# Designing a minibinder against UPF0102 protein SAMN05660330_01058

The target was the bacterial UPF0102 protein SAMN05660330_01058.

Target sequence: MLNRLQLLGKNGEKRAAGFLKRNGFKLVEQNFRCRYGEIDIIAYDGPCLVFVEVKTRSSNDYGNPLSAVTARKQQQICKAAQLFLAQKNLYHCQVRFDVVAVLHQKGQPPRIDLVKNAFEYCL

Starting binder sequence: NEERRRLLRNKLGLLIGVIFMRLEMIEEWAEQLRTGESPMTPEELLAEIDISERVIELAKEESKKTYEELQQ

Predicted structure:
Amino acid sequence: MLNRLQLLGKNGEKRAAGFLKRNGFKLVEQNFRCRYGEIDIIAYDGPCLVFVEVKTRSSNDYGNPLSAVTARKQQQICKAAQLFLAQKNLYHCQVRFDVVAVLHQKGQPPRIDLVKNAFEYCL
Amino acid sequence: NEERRRLLRNKLGLLIGVIFMRLEMIEEWAEQLRTGESPMTPEELLAEIDISERVIELAKEESKKTYEELQQ
Repeated sequence: MLNRLQLLGKNGEKRAAGFLKRNGFKLVEQNFRCRYGEIDIIAYDGPCLVFVEVKTRSSNDYGNPLSAVTARKQQQICKAAQLFLAQKNLYHCQVRFDVVAVLHQKGQPPRIDLVKNAFEYCL
Repeated sequence: NEERRRLLRNKLGLLIGVIFMRLEMIEEWAEQLRTGESPMTPEELLAEIDISERVIELAKEESKKTYEELQQ
């Protein structure tokens, strides 16, 4: 039996991708993995190439602000973004790091919040 | 404004990071040429090095432009 957090995580990423598409983003890649880490969603928001971290929560969660990404995770995302740009030869783009927070609520549609520019390049 | 500056800082940092990453790749491929131990042929290795050198030059030019924009 899949544990509840794994199901929420997979569902959260699917919902985040749908939300971004409905808001005009053009998805490029999902679950980009490399030796430095993983980027959940890579997409264009107009001319801007955006690296997106998806955070999934339930209504019972306590803790970090929805936009918070640890310094270690930020560094991992920045290194993975560098590799993605190098592999795709994407050097002229504006670049942004966003967070999509997905709050699962029983009996209600999930609440989805986009935090643009959640953190800066940090290497 | 501050959002513009943040996007420019992101771009500049990533461009500099790409330059260093490409230099490391060139060094690794040059070593493979010297040893002959590579999943790539010598022609493929040379092509990748040439591509990386061109990428570095373009990234350097774009970095200079980005840096100058940050000073405005």

None of these binders was made or assayed, so every structure and binding outcome is a prediction.

## Candidate 1: E2Q, L15T and M25F

With E2Q, L15T and M25F together, predicted binding improved, making this the best design so far. Q2 removed a negative charge near the target's E120. T15 hydrogen-bonded to the backbone of target Y91, where leucine had only packed. Unlike the methionine it replaced, F25 rested steadily against target L83 and A86. Any of these could have helped.

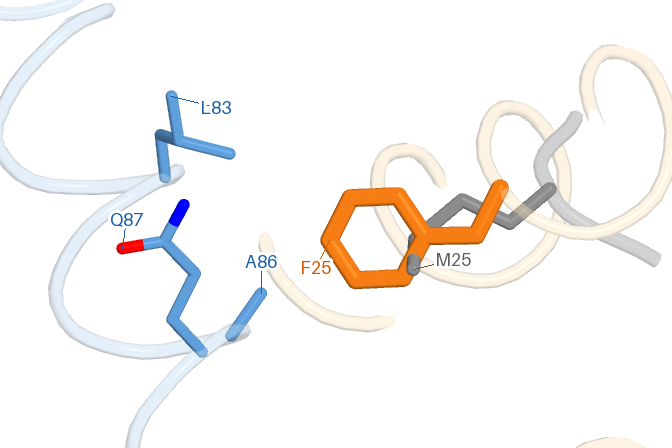
M25F near target L83, A86 and Q87, with the old side chain gray, the new one orange and target residues blue. The close-ups each come from a single predicted structure, whose polar contacts are dashed; only those that persist from model to model count as bonds in the text.

## Candidate 2: R6E, K11G and L14I

Combining R6E, K11G and L14I ranked far lower, and the binder could not be placed reliably. Previously, R6 had formed a salt bridge with target E120, K11 had touched target H92 and C93, and L14 had nestled among target A81, Q82, L85, V95, F97 and Y121. Charge repulsion, a glycine-weakened helix or poorer packing might each have contributed.

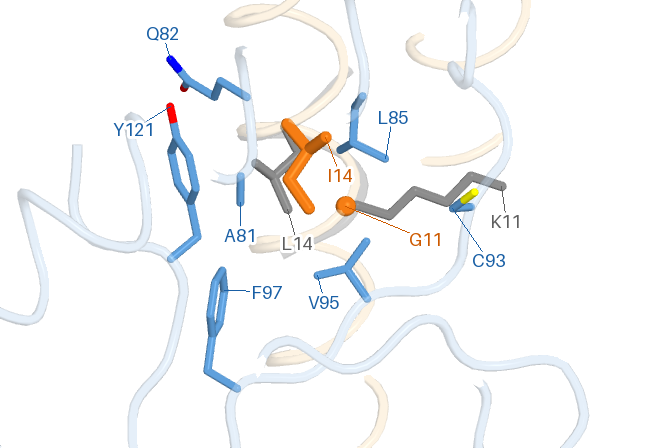
L14I and K11G, laid onto the earlier design's pose, near target L85, C93, V95 and Y121.

## Candidate 3: T15L

The reversion T15L reduced predicted binding. Leucine packed against target Y91 but had no hydroxyl to bond with its backbone, and binder L14 lost contact with target F97. Threonine thus appeared to have contributed to the first candidate's gain, and it stayed.

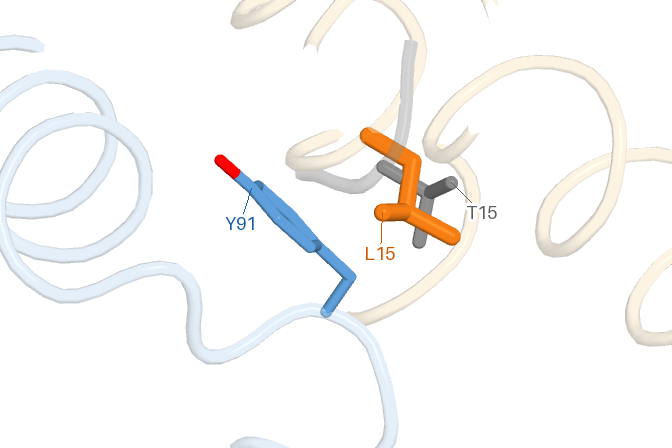
T15L beside target Y91.

## Candidate 4: L58P

L58P, in the binder's second helix, ranked lower. Proline still touched target Y91, as leucine had, but binder R22 lost its hydrogen bond to target N89, and binder E24 its salt bridge to target R35. Proline lacks a backbone NH and may have distorted the helix.

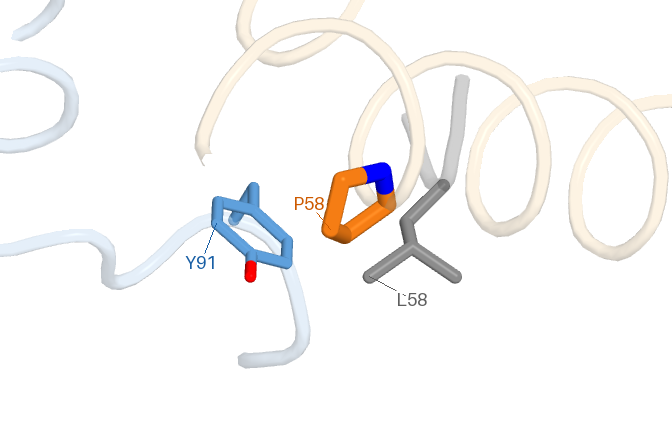
L58P beside target Y91.

## Candidate 5: R22F

R22F improved predicted binding and was carried forward. Arginine had hydrogen-bonded to target N89 and the backbone of A86, whereas phenylalanine lay against target L83 and A86. Covering this nonpolar helical surface probably outweighed the lost bonds. Nearby, binder K11 gained a hydrogen bond to the target's H92 backbone, and binder T15 switched from bonding with target Y91 to packing against it.

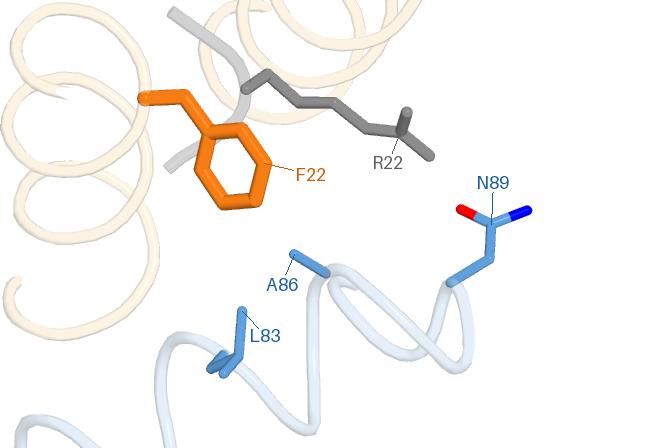
R22F near target L83, A86 and N89.

## Candidate 6: V55I

The V55I candidate ranked higher and became the best design so far. Both side chains only grazed target A86 and Y91, so the contacts did not explain the gain. The extra carbon may have helped packing within the binder.

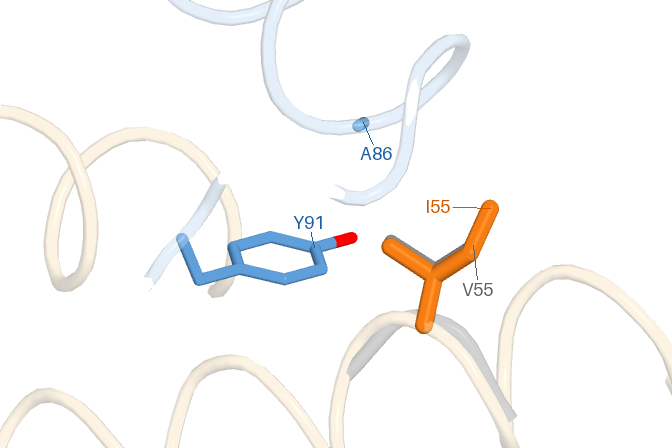
V55I near target A86 and Y91.

## Candidate 7: R6Y, L7I and N10M

Predicted binding was greatly reduced by R6Y, L7I and N10M. Y6 hydrogen-bonded to target N117 but gave up the salt bridge to E120. I7 touched target Q94 without reaching C48 or R96. M10 could not reproduce asparagine's hydrogen bonds to the backbone of target V95 and Y121. The cost could not be assigned to one replacement.

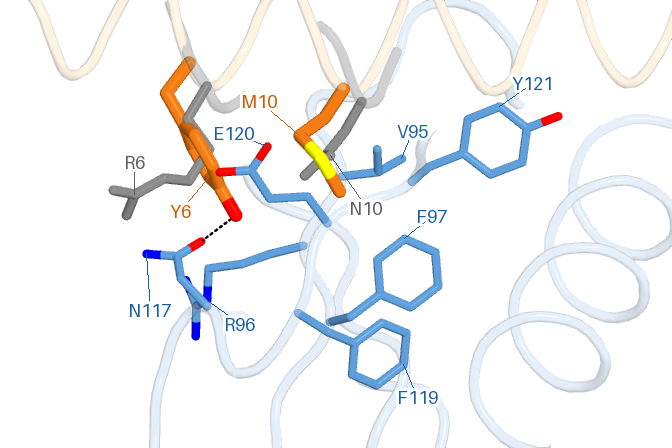
N10M and R6Y near target V95, N117, E120 and Y121.

## Candidate 8: F25H

F25H left predicted binding essentially unchanged and was not adopted. Phenylalanine, which by now leaned on target R35, gave way to a histidine that hydrogen-bonded to target Y36. Binder E28 also paired with target R35. The old and new interactions seemed of similar value.

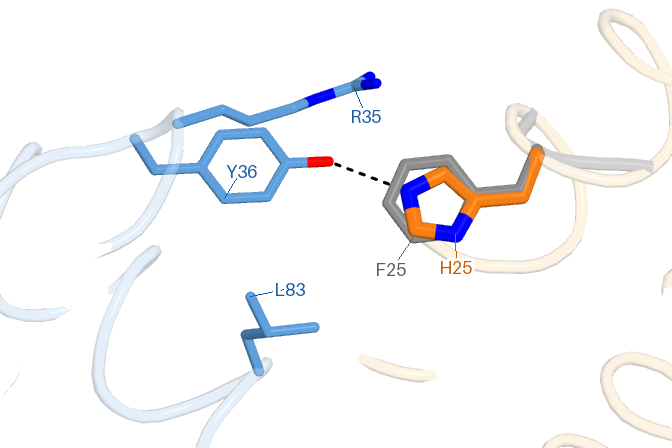
F25H near target R35, Y36 and L83.

## Candidate 9: M21D

M21D ranked much lower. Methionine had packed against target Y36, K79, Q82 and L83; aspartate instead made a salt bridge to K79 and a hydrogen bond to Q82. These apparently could not repay the lost packing and the cost of stripping water from a charged group.

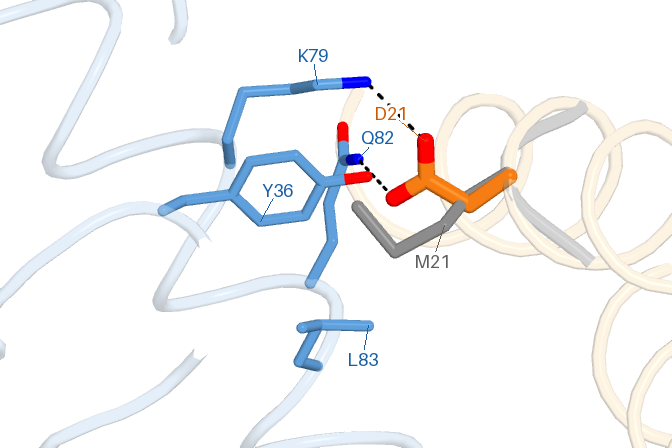
M21D among target Y36, K79, Q82 and L83.

## Candidate 10: L7A, L14I and E62D

Together, L7A, L14I and E62D sharply reduced predicted binding. A7 no longer reached target C48 and R96, I14 lost target A81 and F97, and the shorter D62 kept target Y91 but lost H92. Isoleucine matches leucine in size but branches closer to the backbone, which may have spoiled the fit, although its effect was not isolated.

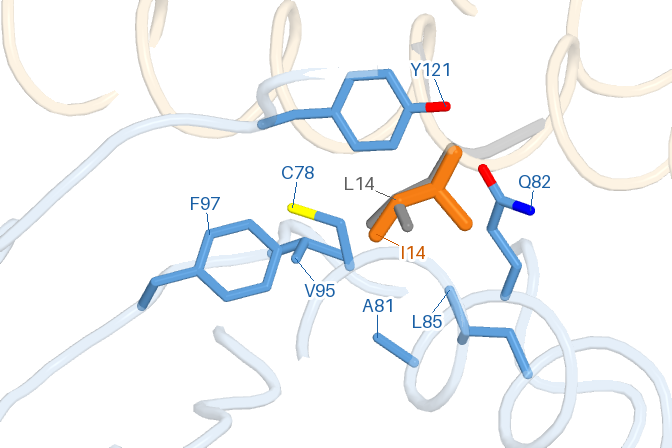
L14I among target A81, L85, V95, F97 and Y121.

## Candidate 11: N10I

On its own, N10I ranked far lower. Isoleucine still packed against target V95 and F97, but the hydrogen bonds to the backbone of V95 and Y121 disappeared, as did binder G13's bond to target Y121. Asparagine's amide, which can both donate and accept hydrogen bonds, probably anchored the first helix here.

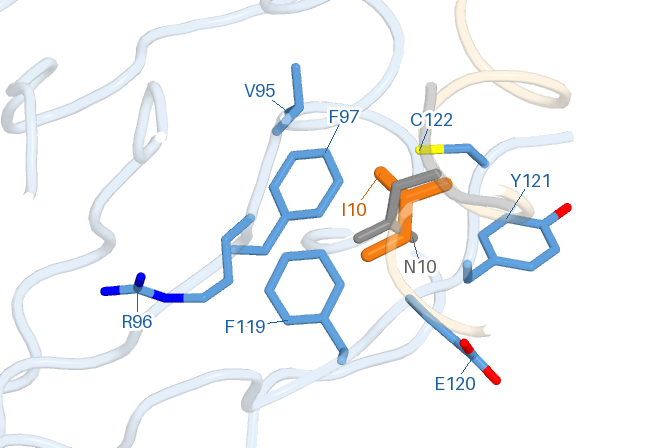
N10I near target V95, F97, E120 and Y121.

## Candidate 12: E3M, N10L and I55E

The combination of E3M, N10L and I55E ranked far lower, and its position on the target was uncertain. It removed the side chains that had hydrogen-bonded to target N117 (binder E3) and to the target backbone (binder N10), and put a charge at binder position 55. Losing the amide was a plausible cause, given N10I, though the other replacements may have mattered.

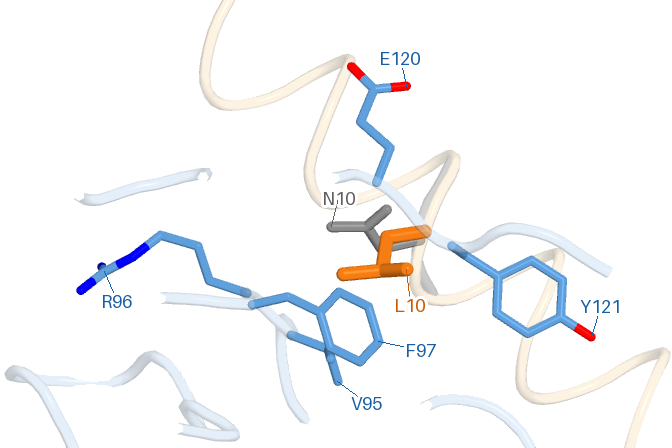
N10L, laid onto the earlier design's pose, near target V95, F97 and Y121.

## Candidate 13: L14V, E28M and A59M

L14V, E28M and A59M greatly reduced predicted binding. The smaller V14 retained target Q82, L85 and Y121 but lost A81, V95 and F97. M28 made no lasting contact where glutamate had brushed target R35, and M59 touched target Y91 as alanine had. An underfilled pocket was the likeliest, though unproven, explanation.

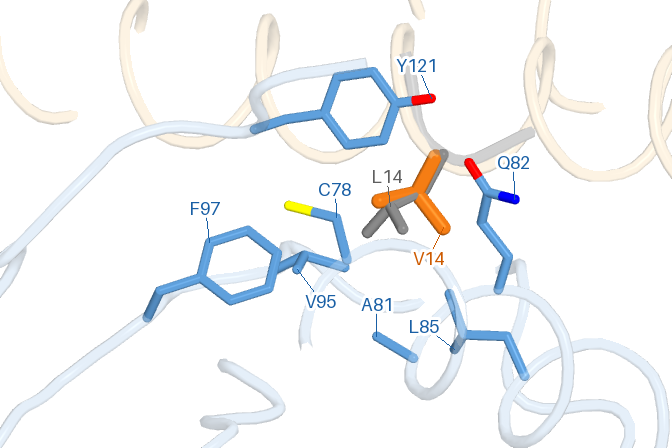
L14V among target A81, L85, V95, F97 and Y121.

## Candidate 14: G13T

With G13T, the design ranked much lower. Glycine's backbone had hydrogen-bonded to target Y121, whereas threonine merely packed against it. Binder N10 and L14 both lost packing against that tyrosine, suggesting that the added side chain obstructed the helix's close approach.

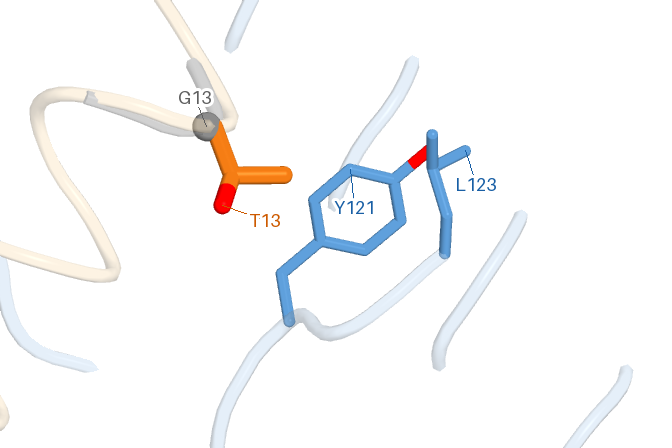
G13T beside target Y121 and L123.

## Candidate 15: L14Y, L58R and A59G

Predicted binding was strongly reduced with L14Y, L58R and A59G. Y14 hydrogen-bonded to the backbone of target Y91 and C93 but lost A81, Q82 and F97, perhaps because its ring could not sit where leucine had. R58 kept contact with target Y91, while G59 scarcely reached it. Their separate effects remained unknown.

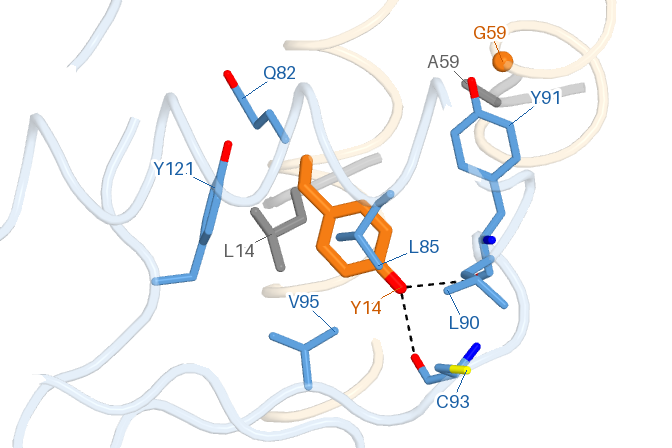
L14Y and A59G near target L85, Y91, C93 and V95.

## Candidate 16: R9K

After R9K, predicted binding was about the same, and arginine was retained. Lysine kept the positive charge but did not sustain the salt bridge to target E120. That bridge seemed dispensable, perhaps because binder R6 also paired with the same glutamate.

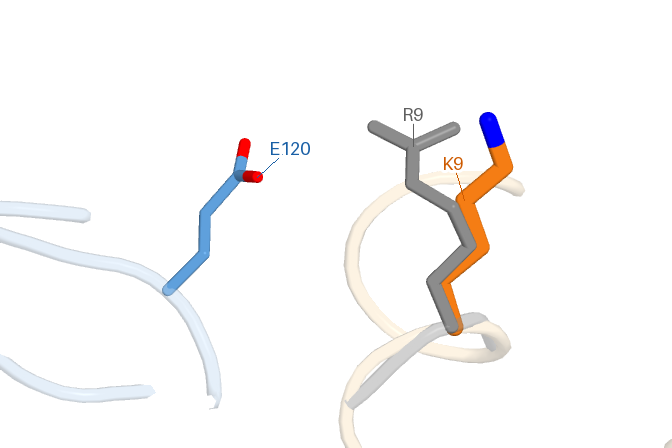
R9K near target E120.

## What the predictions favor against this target

Candidate 6, carrying E2Q, L15T, R22F, M25F and V55I, was the best overall. It ranked far higher than the starting design, and its interface was predicted with confidence.

Final binder sequence: NQERRRLLRNKLGLTIGVIFMFLEFIEEWAEQLRTGESPMTPEELLAEIDISERIIELAKEESKKTYEELQQ

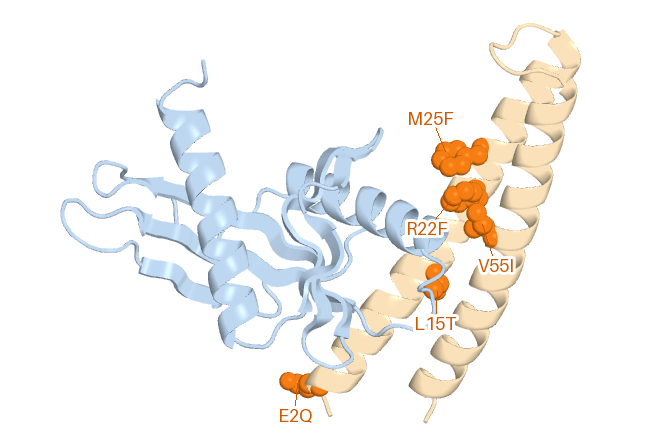
The final complex, with the target pale blue, the binder pale orange and side chains that differ from the start as orange spheres.

The binder's first helix carried most of the interface. The predictions favored asparagine at position 10, bonding to the backbone of target V95 and Y121, and glycine at 13, allowing a close approach to Y121. Leucine appeared to suit position 14, among target A81, L85, V95 and F97, although its substitutes were only tried alongside other replacements. The same caution applied to arginine at 6, facing target E120, and leucine at 7.

Farther along, the predictions favored nonpolar cover for the target's helix, with methionine at 21 and phenylalanine at 22 against target L83. Threonine beat leucine at 15 when compared, and isoleucine beat valine at 55 for unclear reasons. Position 9 tolerated lysine, and position 25 histidine.

The changes to avoid, by these predictions, were a hydrophobic residue at 10, added bulk at 13, a negative charge at 21, proline at 58 and probably a differently shaped side chain at 14.